Q: What is the target, and where does the binder sit?

A: It is an ArsR family transcriptional regulator from Peptoniphilus. The binder, a nanobody, is modelled against a mostly helical surface with adjoining loops and strand residues.

Q: Here is the target sequence: MDLEKIKEEVDKFTRDEKVLNHLSGIFKVLADPTRLRIIYTLSMGELCVTDISETLEMTQSSISHQLAILKSRDLIKVRKVGRKSYYSLDDDHVLSLFEGGYEHASHKH

And here is the starting nanobody: EVQLVESGGGLVQPGGSLRLSCAASGFPLRIHIMSWVRQAPGKGLEWIGRIVLLGGTFYNPSLKSLVTISRDNSKNTLYLQMNSLRAEDTATYYCAREAINALQTEPNLIGLDYWGQGTTVTVSS

Folding the sequences together gives this model.
Amino acid sequence: MDLEKIKEEVDKFTRDEKVLNHLSGIFKVLADPTRLRIIYTLSMGELCVTDISETLEMTQSSISHQLAILKSRDLIKVRKVGRKSYYSLDDDHVLSLFEGGYEHASHKH
Amino acid sequence: EVQLVESGGGLVQPGGSLRLSCAASGFPLRIHIMSWVRQAPGKGLEWIGRIVLLGGTFYNPSLKSLVTISRDNSKNTLYLQMNSLRAEDTATYYCAREAINALQTEPNLIGLDYWGQGTTVTVSS
């Protein structure tokens, strides 16, 4: 093992401060059971606030607040149709993050 | 490139059983919603069911007792087990991948963005 090559690789990662800070923010947002329930709900497809609220038995204002937090880290996206906003997971990477975390937490290798 | 290849179709006697396979390539099957769909000769598409991220399954109520969907993530393969087959089950069977942004409240066929070419099942004596 060459510690100098390892240091160089870590320095490349560390210097990309925008990505490092965004990555940290993504994990902070995911460290919440309510937001994980929303992500799993949206893993089955697109829904509007009313349907998410009904599914999780939470108020629309609470769901909207949580969606704003998820959107701030690009974990979800919104499609507007008239007066309704439909939310979905941003891409396949969000699915991979959730599934990986779930698999590890469930102790199944 | 995304590919779905169905196999396991053929001629089967009434009352028989058959397991269809769908080999996926170009994407990890384990994180995508996958559906089975069939089309009988001269008929429209009929959605059979789907398997979701954590392995839960949803079925067309009219077929629920006759079919089972499963997957083997290590082989990147989706399965459809069919039992007690009847002549009306004669069809081409497709697997399909659901788009991540498919609307959950729309008909089950709308959000399927990649399809296999199908495998034909004929139930006949």

How should I read the comparisons?

A: Structures and outcomes alike are computed, so they are plausible estimates rather than measurements. Each trial makes one binder mutation in the parent sequence, the best design so far. Numbering is sequential along each chain, not an antibody scheme.

Q: What does arginine 30 to serine do?

A: Arg30, in the binding loop CDR1, forms a salt bridge with target Glu99. The mutation is predicted to be very harmful. No reliable binding arrangement emerges, so the lost charge pair is only a likely explanation.

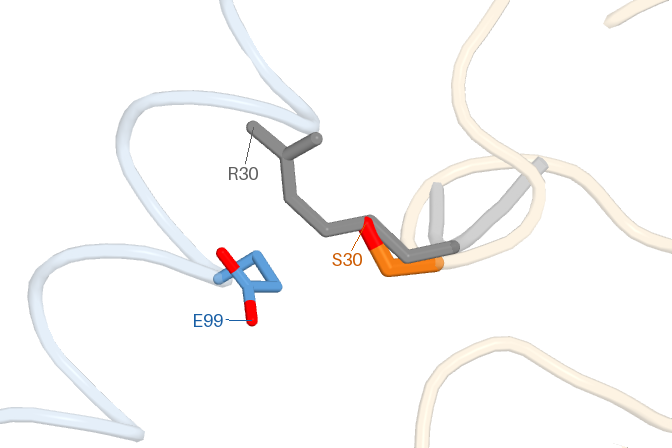
Arginine 30 to serine beside target Glu99, with the old side chain gray, the new one orange and the target blue. In every panel, a dashed line is a polar contact in that particular model; the text goes by what most predictions agree on, which may be fewer bonds.

Q: And histidine 32 to lysine?

A: His32, also in CDR1, hydrogen-bonds to target Asp92. Lysine is predicted to be helpful and enters the parent sequence. It makes a salt bridge with Asp92, whose negative charge probably favors a dependably positive partner.

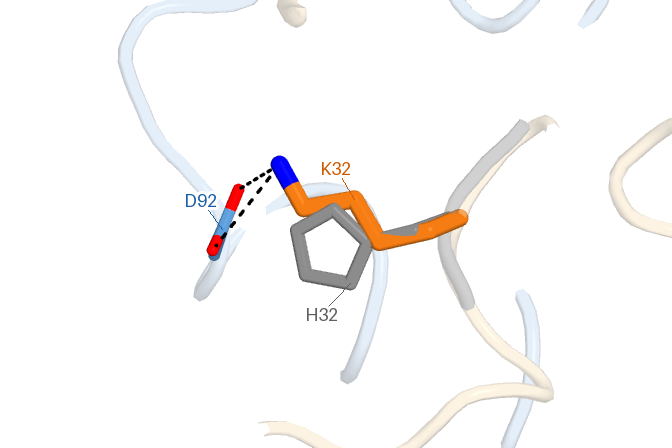
Histidine 32 to lysine, with target Asp92.

Q: What about arginine 30 to valine?

A: Arg30 lies against target Glu99 and pairs with its charge. Valine is predicted to be damaging. It still touches Glu99, suggesting that contact alone cannot replace the salt bridge.

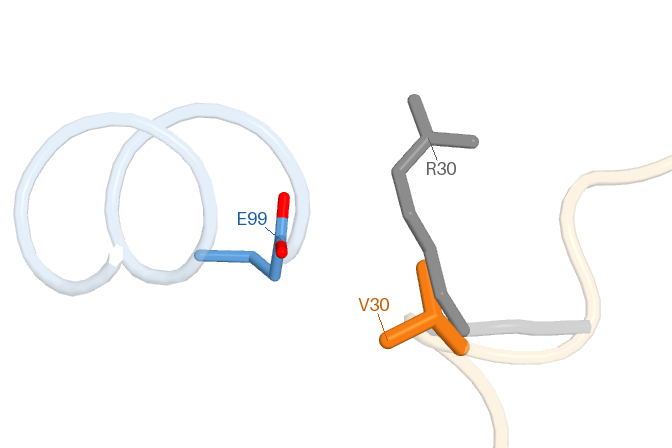
Arginine 30 to valine, with target Glu99.

Q: How does threonine 105 to histidine fare?

A: Thr105, in CDR3, grazes target Leu47 and Asp51. This mutation is predicted to be harmful. Histidine rests against Asp51 and hydrogen-bonds to it, so the contacts do not explain the decline.

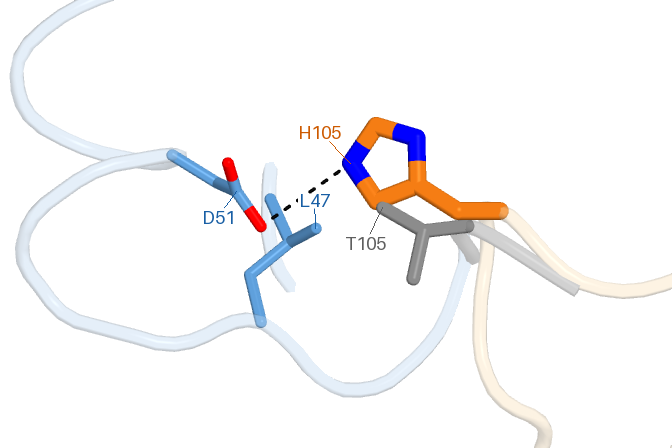
Threonine 105 to histidine, with target Leu47 and Asp51.

Q: And glutamine 104 to tyrosine?

A: In CDR3, the Gln104 side chain hydrogen-bonds to the target backbone at Thr41 and Gly45. The residue also nestles against target Met44, Gly45 and Leu47, and shares a backbone hydrogen bond with Glu46. Tyrosine is predicted to be damaging. It keeps everything except the side-chain hydrogen bonds, which points to the amide's importance.

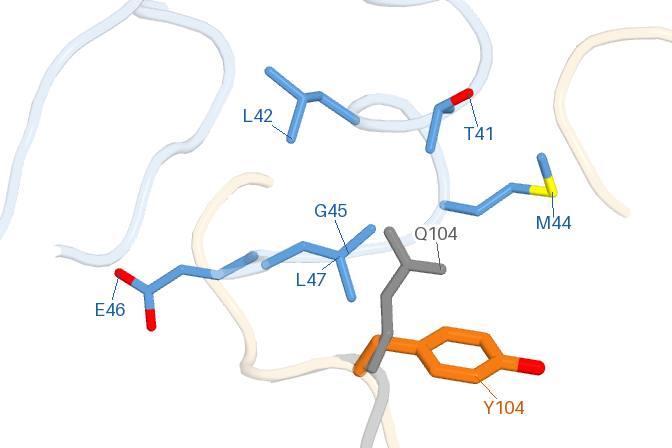
Glutamine 104 to tyrosine, with target Thr41 and Met44 through Leu47.

Q: What comes of isoleucine 33 to valine?

A: Ile33, in CDR1, leans on target Met44. The mutation is predicted to be advantageous and is carried forward. Valine only brushes target Ser43 and Met44, while binder Arg50 gains a hydrogen bond to the Met44 backbone. The smaller side chain may let its neighbors settle better.

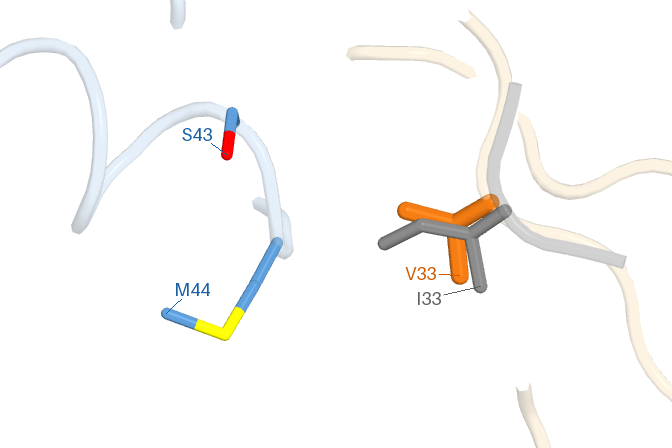
Isoleucine 33 to valine, with target Ser43 and Met44.

Q: And leucine 53 to phenylalanine?

A: Leu53, in CDR2, sits against target Leu95, Phe98 and Glu99. Phenylalanine is predicted to be harmful. It gives up Leu95 and reaches target Tyr40 and Tyr102, while binder Leu54 loses contact with Phe98. The ring probably crowds its neighbor.

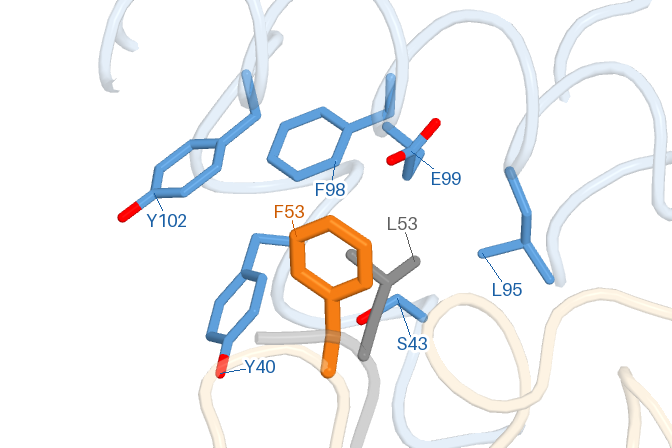
Leucine 53 to phenylalanine, with target Tyr40, Leu95, Phe98, Glu99 and Tyr102.

Q: What about glutamate 98 to valine?

A: Binder Glu98, in CDR3, skims target Met44. Valine is predicted to be helpful and joins the parent sequence, though it has no lasting target contact. Binder Ile31 now meets target Asp92 and binder Val33 closes on Met44, while the Arg50 hydrogen bond disappears. The benefit may be indirect, perhaps from removing a charge near a nonpolar patch.

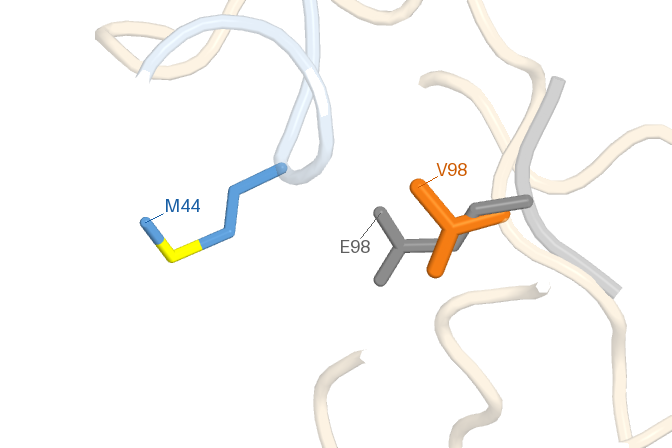
Glutamate 98 to valine, with target Met44.

Q: And threonine 105 to valine?

A: Thr105 has only glancing contact with target Leu47 and Asp51. The swap is predicted to be damaging. Valine touches them just as lightly, but binder Val33 loses its contact with target Met44. Threonine's small, polar side chain may help shape the loop.

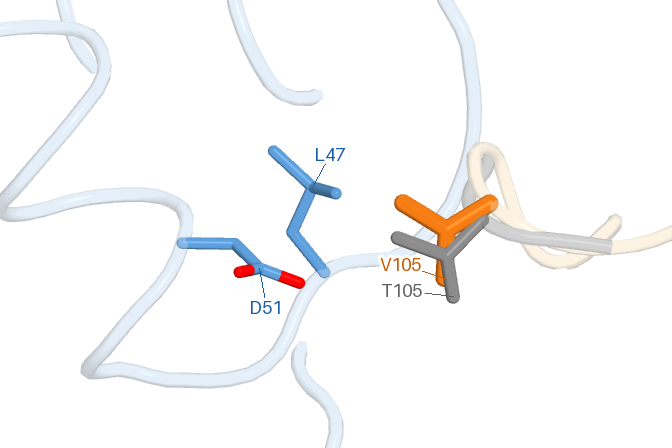
Threonine 105 to valine, with target Leu47 and Asp51.

Q: What does isoleucine 100 to threonine do?

A: Ile100, in CDR3, fits against target Leu89, Asp91 and Leu95. Threonine is predicted to be severely harmful. Its contacts are all faint, and binder Val33 slips from target Met44. It is probably too small and polar for those leucines.

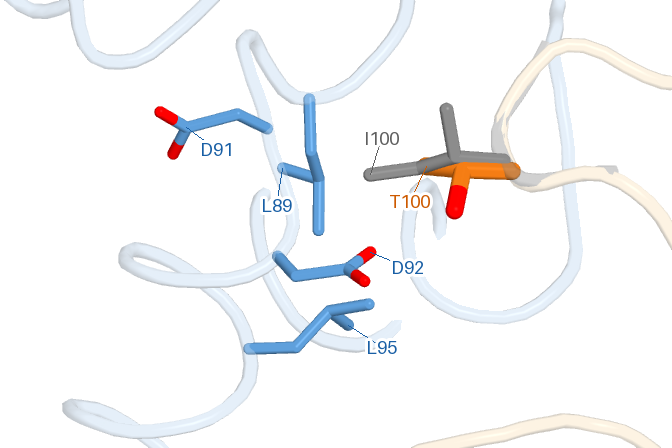
Isoleucine 100 to threonine, with target Leu89, Asp91, Asp92 and Leu95.

Q: How about glutamine 104 to alanine?

A: Glutamine's amide bonds to the backbone of target Thr41 and Gly45. Alanine is predicted to be harmful. It keeps the Glu46 backbone bond and touches Gly45 and Leu47, but neither it nor binder Val33 rests on target Met44. The missing amide again seems costly.

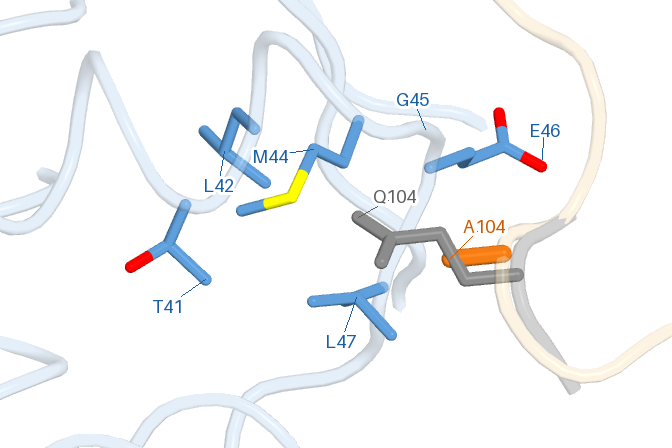
Glutamine 104 to alanine, with target Thr41 and Met44 through Leu47.

Q: And valine 52 to tyrosine?

A: Val52, in CDR2, contacts target Met44. Here the mutation is predicted to be highly damaging. The nanobody cannot be placed with confidence, possibly because the ring lacks room.

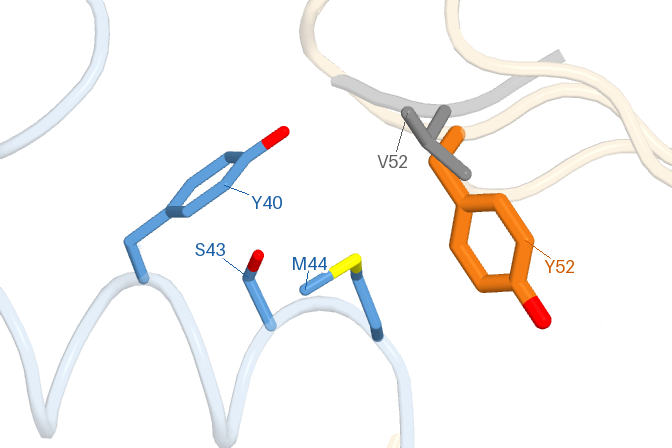
Valine 52 to tyrosine, with target Tyr40, Ser43 and Met44.

Q: What happens with isoleucine 31 to tyrosine?

A: Ile31, in CDR1, lies along a target helix at Asp92, Leu95 and Glu99. Tyrosine is predicted to be very harmful. It touches Ser96 and Glu99 instead, while binder Val33 and Leu53 lose target Met44 and Glu99, respectively. Its bulk likely disturbs the surrounding fit.

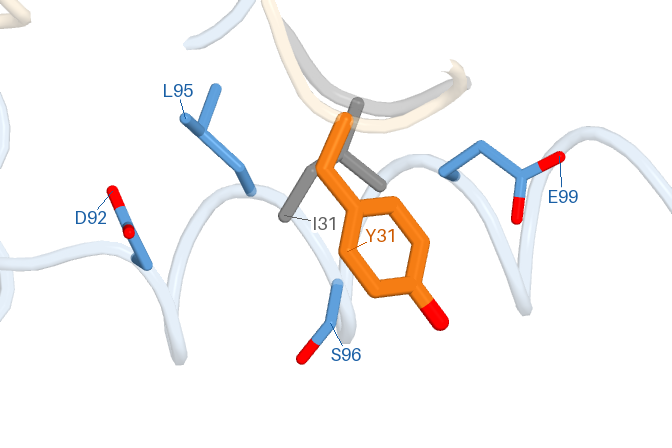
Isoleucine 31 to tyrosine, with target Asp92, Leu95, Ser96 and Glu99.

Q: And alanine 102 to leucine?

A: Binder Ala102, in CDR3, shares a backbone hydrogen bond with target Glu46. Leucine is predicted to be severely damaging. No trustworthy complex results, so it is only a guess that the larger side chain distorts the loop.

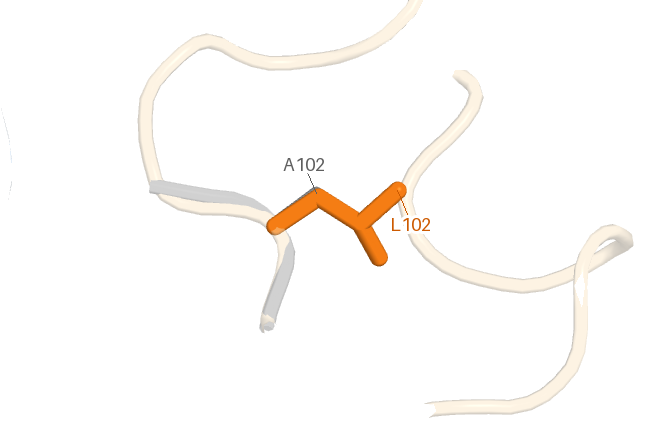
Alanine 102 to leucine, with no target residue near enough to draw.

Q: What about isoleucine 31 to leucine?

A: Ile31 spans target Asp92, Leu95 and Glu99. Its isomer is predicted to be harmful. Like tyrosine, leucine trades Asp92 and Leu95 for Ser96, and binder Val33 loses target Met44. Isoleucine's branching apparently matters as well as its size.

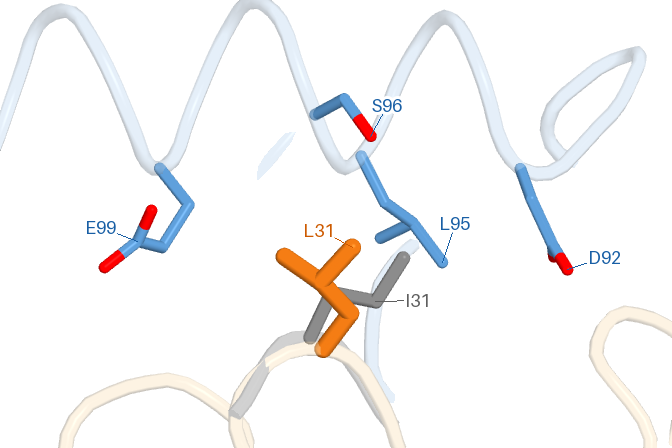
Isoleucine 31 to leucine, with target Asp92, Leu95, Ser96 and Glu99.

Q: How does glutamine 104 to histidine fare?

A: Gln104 hydrogen-bonds to the target backbone at Thr41, Gly45 and Glu46. Histidine is predicted to be very damaging. Only its Leu47 contact survives, and binder Val33 loses target Met44. Losing the Glu46 bond too may explain why it costs more than alanine.

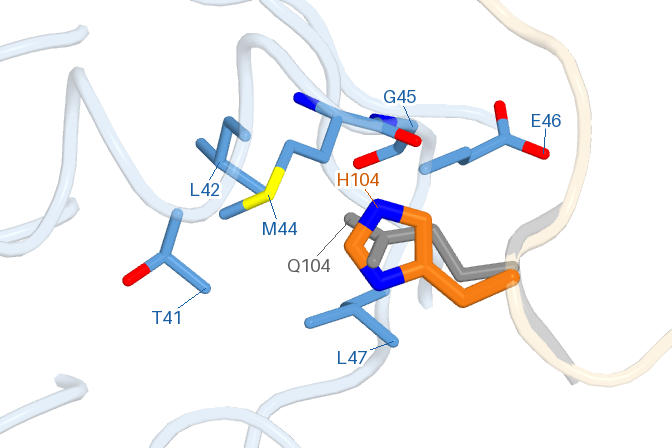
Glutamine 104 to histidine, with target Thr41 and Met44 through Leu47.

Q: And glutamine 104 to proline?

A: Gln104 engages that same target stretch through both side chain and backbone. The mutation is predicted to be highly harmful. Proline touches target Gly45 and Leu47 without hydrogen bonds, and binder Val33 again loses Met44. Lacking a backbone NH, proline probably cannot pair with Glu46.

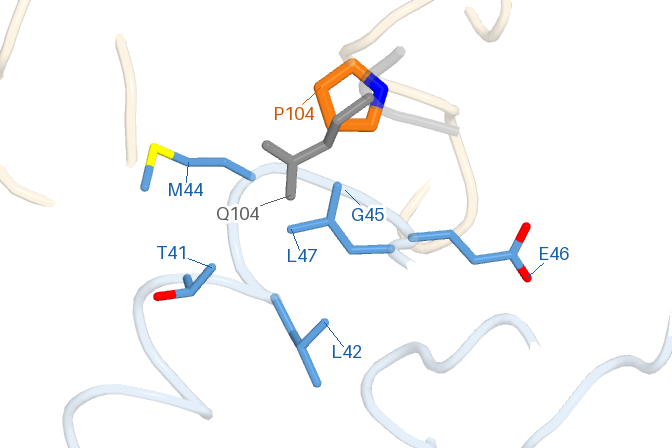
Glutamine 104 to proline, with target Thr41 and Met44 through Leu47.

Q: Which design ranks best overall?

A: It combines histidine 32 to lysine, isoleucine 33 to valine and glutamate 98 to valine. Relative to the start, that combination is predicted to be strongly advantageous, with a confidently modelled interface.

Its sequence is: EVQLVESGGGLVQPGGSLRLSCAASGFPLRIKVMSWVRQAPGKGLEWIGRIVLLGGTFYNPSLKSLVTISRDNSKNTLYLQMNSLRAEDTATYYCARVAINALQTEPNLIGLDYWGQGTTVTVSS

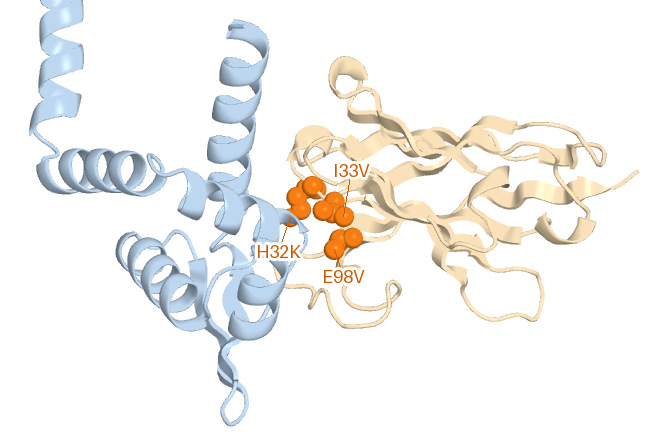
The whole final complex, with the target pale blue, the binder pale orange and side chains that differ from the start as orange spheres.

Q: What does this target want from a binder?

A: The predictions favor positive charges at binder positions 30 and 32, facing target Glu99 and Asp92. They also favor closely fitted aliphatic side chains: Ile31 and Ile100 around target Leu95, Val33 and Val52 at target Met44, and Leu53 and Leu54 at target Phe98. In CDR3, Ala102 and Gln104 pair with the backbone of target Glu46, Leu103 meets target Tyr86, and glutamine's amide adds hydrogen bonds that no tested replacement supplies.

Away from the main contacts, binder Val98 and Thr105 are preferred. The predictions argue against aromatic rings at binder positions 31, 52 and 53, extra bulk at 102, a small polar residue at 100, and replacing Gln104.